# Designing a nanobody against a CdiI immunity protein

A surface rich in aspartate and glutamate poses a chemical problem: its carboxylates are comfortable in water, and a binder that covers them must offer something in return. The site considered here, on a CdiI immunity protein domain-containing protein from the Rhizobium/Agrobacterium group, mixes such acids with aromatic and aliphatic side chains, so charge and shape have to be matched together.

The target sequence is: MMSAMTTTEDDFPTIAGLIAGYLHQDMDLEYDSIPEALAGYARFTELQEKQKLLTEMERFSERYHNDLEGEFSKRYWFDFTPDTIGQTVLQFFAMLREILADPECYVRFEPRD

The starting nanobody is: QVQLVESGGGLVQAGGSLRLSCAASRYLSDSYSAAWFRRAPGKEREFVAAINGSSGSTYYADSVKGRFTISRDHAKNTVSLQMNSLRPEDTAVYYCAIKEILRRGRLYGWKIYWGQGTRVTVSA

The predicted pose of the binder on its target:
Amino acid sequence: MMSAMTTTEDDFPTIAGLIAGYLHQDMDLEYDSIPEALAGYARFTELQEKQKLLTEMERFSERYHNDLEGEFSKRYWFDFTPDTIGQTVLQFFAMLREILADPECYVRFEPRD
Amino acid sequence: QVQLVESGGGLVQAGGSLRLSCAASRYLSDSYSAAWFRRAPGKEREFVAAINGSSGSTYYADSVKGRFTISRDHAKNTVSLQMNSLRPEDTAVYYCAIKEILRRGRLYGWKIYWGQGTRVTVSA
């Protein structure tokens, strides 16, 4: 029930929406992996919203390039941070860009069993 | 199922030091992430420090950088926060949190466990 730490200005609402809606700790009710959840988002989200997400990811990367991990953790630690799947923020954004362009490629990012 | 027990809080004069400890009730995998948060009376909970599960990298709120150090001891299942050069504005209840990554085959999940908090009071 504790809310994530929030800033008074939400400069990245589309990133926050993806994380809160698809990447929270109860996501396993619909998806078996993080890449699969991202593919779900990519399939069911309108192009304009996906373009907003891409723009926000670029702005986040540019603004915080000296501390991507810290700024991501400050905002989203309670929901999802890429270290959960052994990734950096930069790797996570790269994976997300690929899946947004082609949702079916998510299988390439699945862990081997 | 995992219980976190915090210790090390108390009353200290400004400029002093305290070391907070957070012990987990069972062994955790090498890849758990940990964080400290704090809540001052009448304020929202504030991020203090985190340690990344796989890389071991650490991150700090600007207000504590250079003064606080997060660490963990896998052998003892503990997470610590060394707090130096304490100021009255550091007065808060400090909470330990641990994020355990739960993986079965392709299934990724995580659980977050919280301590009950330990009070730190820094007098002028």

All structures and outcomes here are computed, and none has been checked by experiment. Residues are numbered sequentially along each chain, without an antibody numbering scheme. Each round makes its changes on the parent, meaning the best design so far.

Round 1. The changes are A34M in CDR1 and L107I in CDR3. In the parent, A34 grazes the target's W77, and L107 rests against the target's D32. The pair is computed to be neutral, and the parent stays. M34 still only grazes the tryptophan, I107 draws back from the aspartate, and binder D62 gains a salt bridge to target K74. The longer side chain at 34 apparently finds little extra surface to cover.

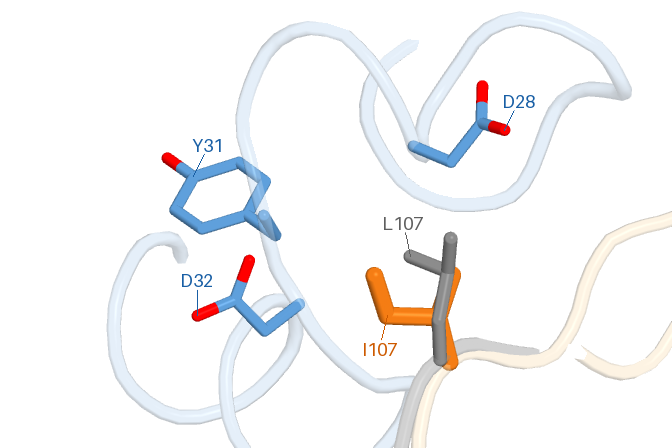
L107I is shown near target D28, Y31 and D32, with the old side chain in gray, the new one in orange and target residues in blue. Dashes in these pictures mark polar contacts in a single prediction; a bond that most other predictions lack is treated as absent in the text.

Round 2. G53Y in CDR2 comes with I112Y in CDR3. G53 hardly reaches target D83, while I112 lies against target W77 and F78. Predicted binding is about the same, so neither change is kept. Y53 now meets target D83 and T84. Y112 keeps both aromatic neighbors, hydrogen bonds to their backbone and reaches target Q25, although binder W110 loses its packing against target D79. The added contacts may only repay the cost of accommodating the rings.

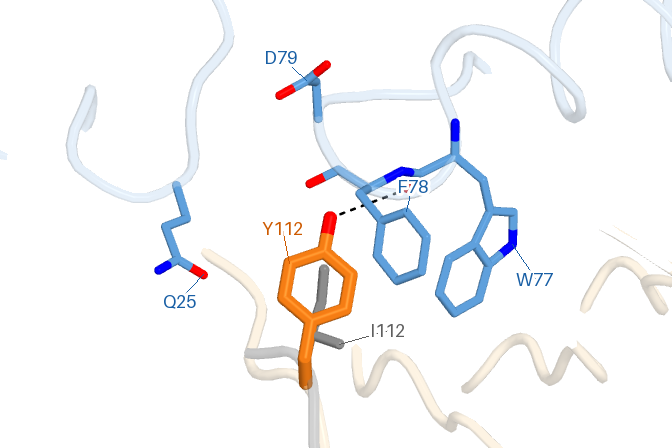
I112Y is shown with target Q25, W77, F78 and D79.

Round 3. K99V and L107Y both fall in CDR3. K99 lies along target W77 and hydrogen bonds to its backbone and to target T81, while L107 touches target D32. This variant is expected to be a far weaker binder and is dropped. No reliable bound arrangement emerges, so its contacts cannot be read. Valine has neither the reach nor the amino group of lysine, which is a plausible cause, but the tyrosine could also contribute.

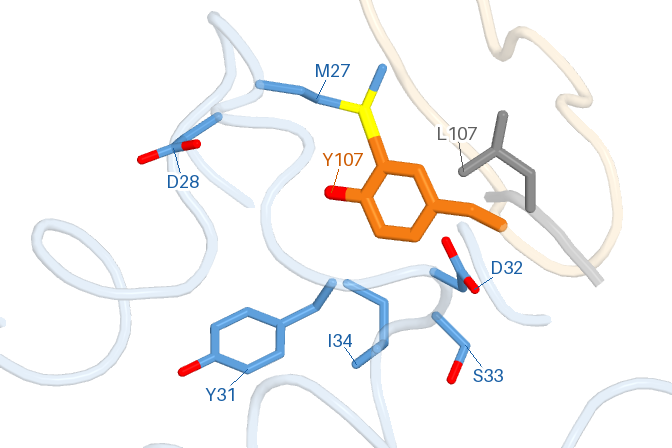
L107Y appears among target M27, D28, Y31, D32, S33 and I34.

Round 4. Y59R replaces a CDR2 tyrosine that sits against target E69 and G70. The change is computed to be unfavorable, and the parent stands. The model cannot place this variant with confidence, so contacts do not explain the result. A positive charge near a glutamate is evidently not enough in this parent.

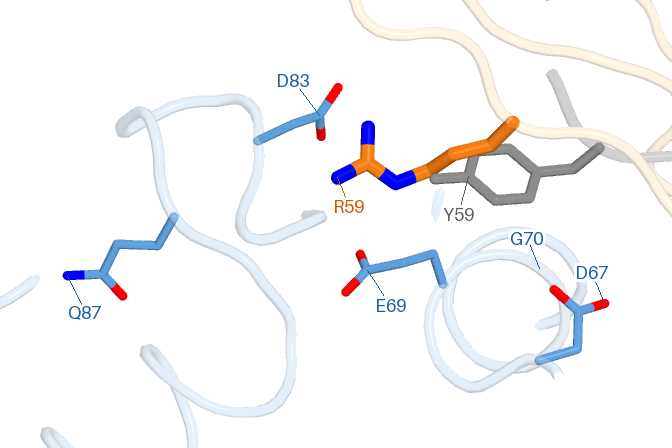
Y59R is shown beside target D67, E69, G70 and D83.

Round 5. N52D in CDR2 is paired with Y108R in CDR3. N52 contacts target D83, and Y108 covers target I85 and P111. The prediction is essentially unchanged, and the parent is retained. D52 puts a negative charge next to target D83, while R108 leaves the tyrosine's partners and just brushes target D32. Binder F37, W110 and I112 also lose packing against target F78, D79 and W77, respectively. These apparent drawbacks leave the level outcome unexplained.

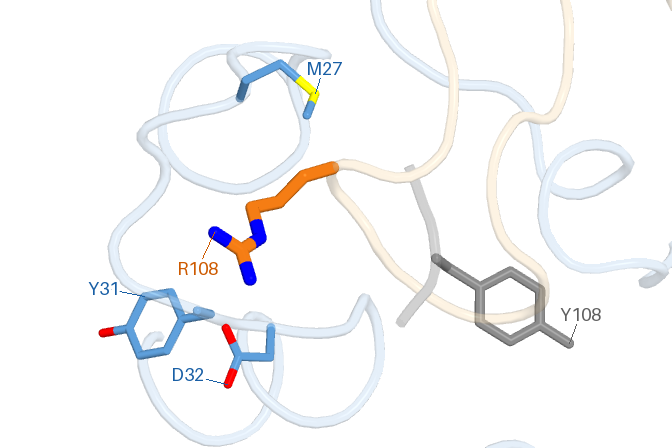
Y108R is shown with target M27, Y31 and D32, with the old binder laid onto the new pose.

Round 6. W110T alters a CDR3 tryptophan that spreads across target L23, H24, Q25, D79, F80 and T84 and hydrogen bonds to the backbone of that aspartate. The variant is expected to bind about as well as the parent, which stays. T110 retains only the contact with target T84. A long contact list, it seems, need not mean that a residue is indispensable in the model.

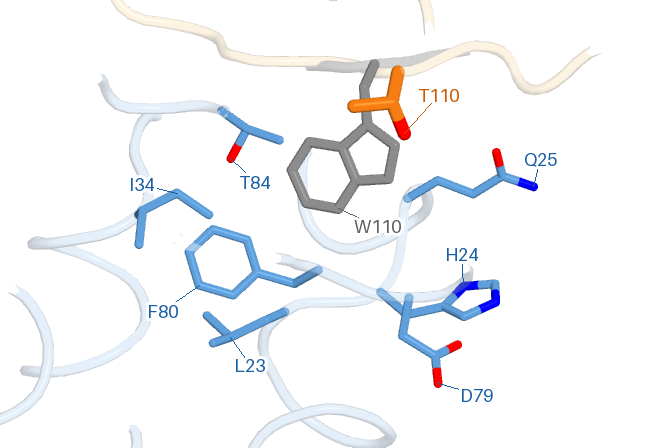
W110T is drawn with target L23, H24, Q25, D79, F80 and T84.

Round 7. W110G changes the same tryptophan, and I112D changes the nearby isoleucine that leans on target W77 and F78. Together they are computed to be unfavorable and are discarded. There is no dependable pose to inspect. Since threonine is tolerated at 110, losing the indole alone is an unlikely explanation. Glycine may loosen the loop, or aspartate may sit poorly against aromatic rings on an acidic target.

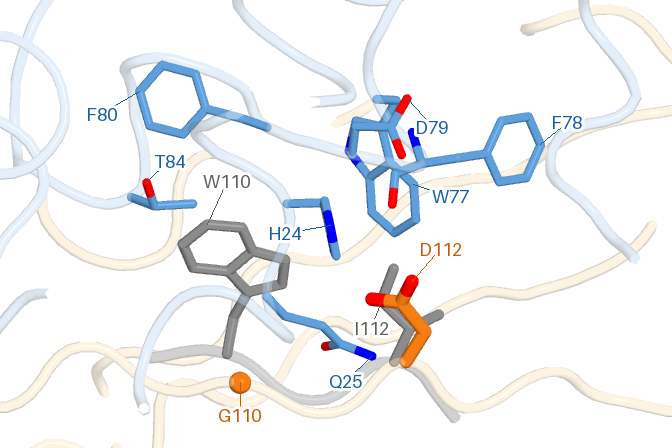
W110G and I112D appear with target H24, Q25, W77, F78, D79 and F80.

Round 8. S31D in CDR1 accompanies Y108R. S31 has no steady partner, whereas Y108 lies on target I85 and P111. The computed effect is neutral, leaving the parent in place. Neither D31 nor R108 holds a lasting contact with the target. Read alongside round 5, this suggests that the ring at 108 is dispensable.

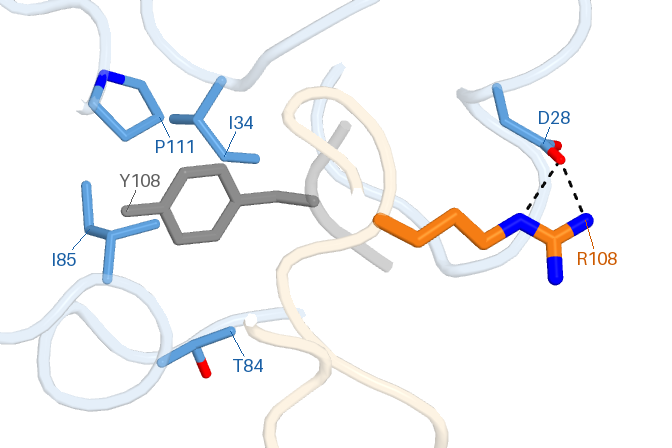
Y108R is shown with target D28, I34, T84, I85 and P111.

Round 9. The CDR3 changes are A97F and R106Y. The methyl group of A97 touches target W77, and R106 forms a salt bridge with target E110. A weaker binder is expected, and the pair is set aside. The complex is too uncertain to give new contacts. Phenylalanine could crowd the tryptophan, and tyrosine cannot supply the arginine's charge, but this round does not separate the two.

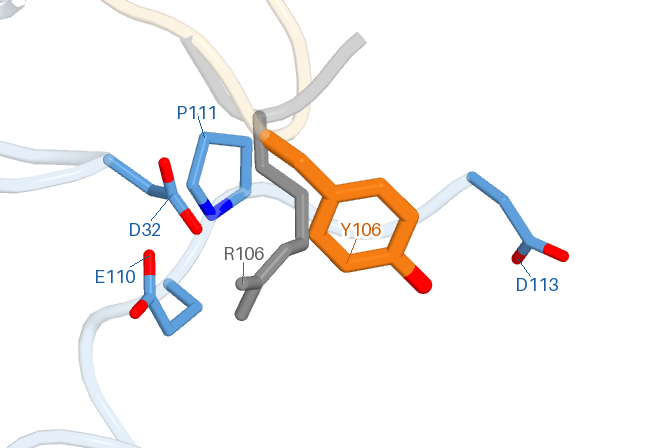
R106Y is drawn near target D32, E110, P111 and D113.

Round 10. I112V removes a carbon from the CDR3 side chain that meets target W77 and F78. Predicted binding holds level, and the parent keeps its isoleucine. V112 makes only glancing contact with those rings and with target Q25. Because tyrosine and valine are both tolerated, an exact fit at 112 seems unimportant.

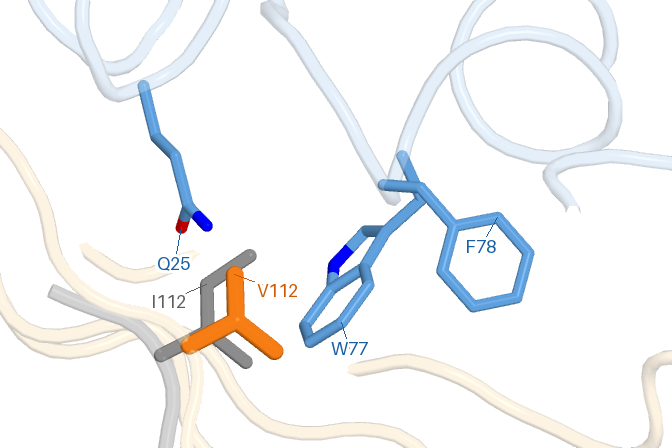
I112V is shown beside target Q25, W77 and F78.

Round 11. I101L moves the branch point of a CDR3 side chain resting on target T84. The change is computed to be neutral and is not adopted. L101 only skims the threonine, suggesting that close packing here contributes little.

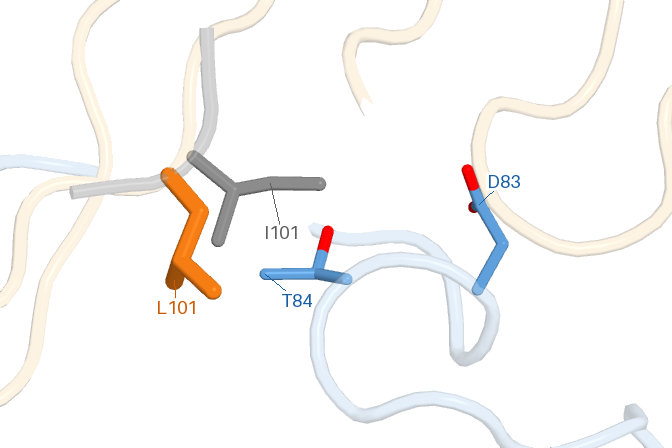
I101L appears next to target D83 and T84.

Round 12. Y59F removes the hydroxyl from the CDR2 ring on target E69 and G70, while L107P replaces the CDR3 leucine on target D32. The variant is expected to be neither stronger nor weaker, so the parent remains. F59 keeps the same partners, implying that the hydroxyl is not needed for that contact. P107 lightly touches target D28 and D32, and binder W110 loses its packing against target D79.

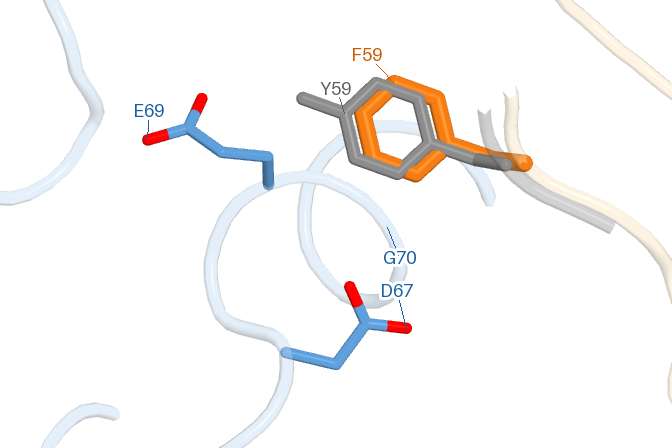
Y59F is shown with target D67, E69 and G70.

Round 13. S33L in CDR1 is combined with L107F in CDR3. S33 hydrogen bonds to target D83, and L107 sits against target D32. The combination is computed to be favorable and becomes the parent. L33 gives up the hydrogen bond but lies against both target W77 and D83, while F107 stays on target D32. Binder N52 loses its contact with target D83, as does binder I112 with target W77. Nonpolar cover for the tryptophan may be worth more than the serine's bond, although neither change is tested alone.

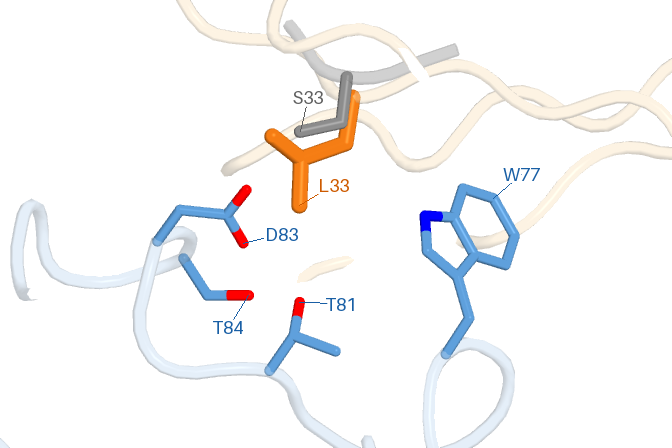
S33L is drawn among target W77, T81, D83 and T84.

Round 14. A34S in CDR1 and K99A in CDR3 are made on this new parent. A34 scarcely touches target W77, whereas K99 runs alongside it and hydrogen bonds to its backbone. The result is computed to be strongly unfavorable, and both changes are dropped. The variant has no trustworthy pose. This round and round 3 both remove the lysine and both fall sharply, which points to K99 as an anchor, though each includes a second change.

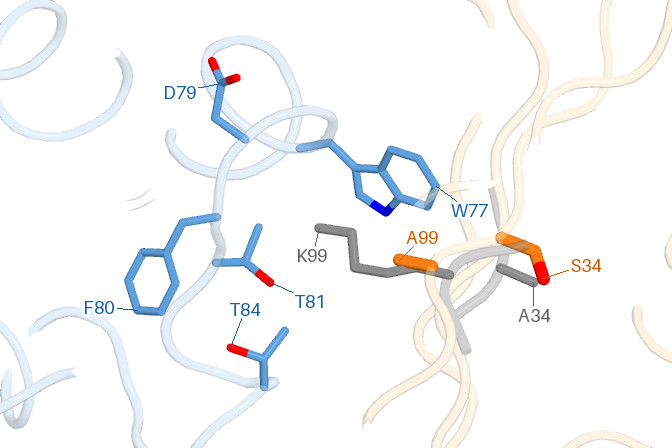
K99A and A34S are shown with target W77, D79, F80, T81 and T84.

Round 15. Y59R is made on the parent carrying L33 and F107, where Y59 still rests on target E69 and G70. The variant is expected to be a stronger binder and is carried forward. R59 preserves that packing and adds salt bridges to target E69 and D83. The same change is unfavorable in round 4, so its value depends on the changes from round 13. Perhaps replacing binder S33 frees the aspartate for a new partner, or the revised interface holds the arginine in a better position.

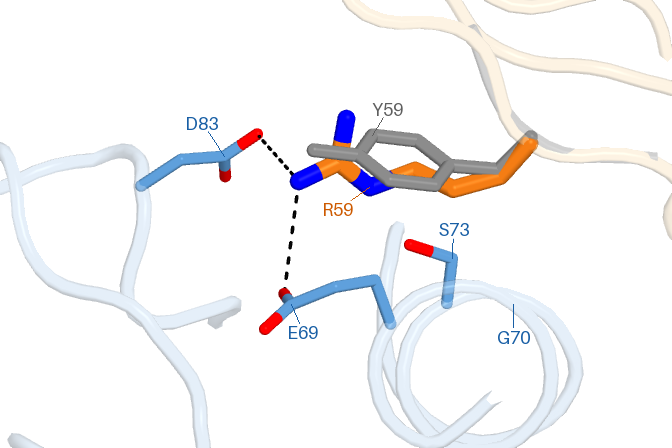
Y59R appears with target E69, G70, S73 and D83.

Round 16. S55T in CDR2 comes with Y108T in CDR3. S55 makes no persistent target contact, and Y108 lies against target I85 and P111. This pair is computed to be favorable, giving a new parent. T55 remains without a partner, while the backbone of T108 hydrogen bonds to the backbone of target D32. Binder R103 leaves target P111 and the backbone of target R112, and bonds instead to the backbone of target T84. CDR3 may be settling into a better arrangement. Simply removing the ring is a doubtful explanation, since the earlier R108 variants are neutral, and a contribution from T55 cannot be excluded.

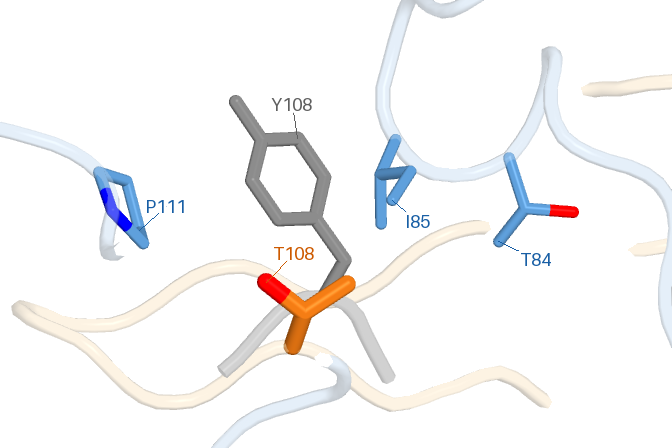
Y108T is shown near target T84, I85 and P111.

Round 17. A97L enlarges the alanine at the base of CDR3 that touches target W77. The prediction is for a weaker binder, and the parent is kept. L97 reaches both target W77 and F78, binder A50 gains contact with that tryptophan, and binder R59 hydrogen bonds to target S73. Meanwhile, a backbone hydrogen bond from binder I112 to target Q25 disappears. Extra bulk may shift the interface despite adding contacts, a reading that also fits the F97 variant in round 9.

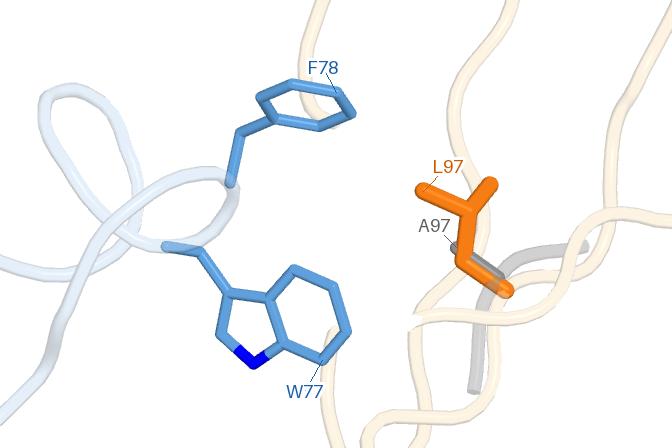
A97L is drawn against target W77 and F78.

The best design overall comes from round 16 and carries S33L, S55T, Y59R, L107F and Y108T. It is expected to be a far stronger binder than the starting nanobody, and its modelled interface is moderately confident.

Its sequence is: QVQLVESGGGLVQAGGSLRLSCAASRYLSDSYLAAWFRRAPGKEREFVAAINGSTGSTRYADSVKGRFTISRDHAKNTVSLQMNSLRPEDTAVYYCAIKEILRRGRFTGWKIYWGQGTRVTVSA

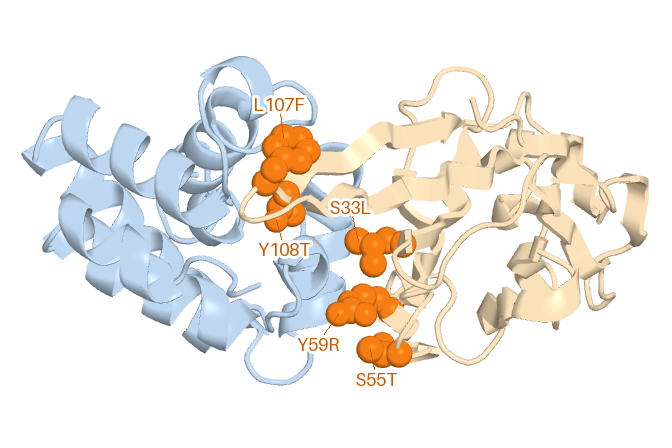
The whole final complex is shown with the target in pale blue, the binder in pale orange and the side chains that differ from the start as orange spheres.

The predictions favor a binder that surrounds target W77 with nonpolar surface without crowding it. Binder L33, A35, F37 and A97 provide that surface, K99 adds a hydrogen bond to the tryptophan's backbone, and I112 and W114 cover neighboring target F78. Lysine at 99 and a small side chain at 97 look most worth preserving.

For the surrounding acids, the predictions favor well-placed positive charge: binder R59 pairs with target E69 and D83, binder R106 with target E110, and binder K65 with target D67. Of these, only arginine at 59 is tested alone, and it helps only in the parent with L33 and F107. In CDR3, the favored design rests F107 on target D28 and has threonine at 108, bonded through its backbone to target D32.

The changes to avoid, on these predictions, are shortening K99, adding bulk at 97, and combining glycine at 110 with aspartate at 112. Modest hydrophobic swaps at 101 and 112 make little computed difference, and added contacts alone are a poor guide to what this target prefers.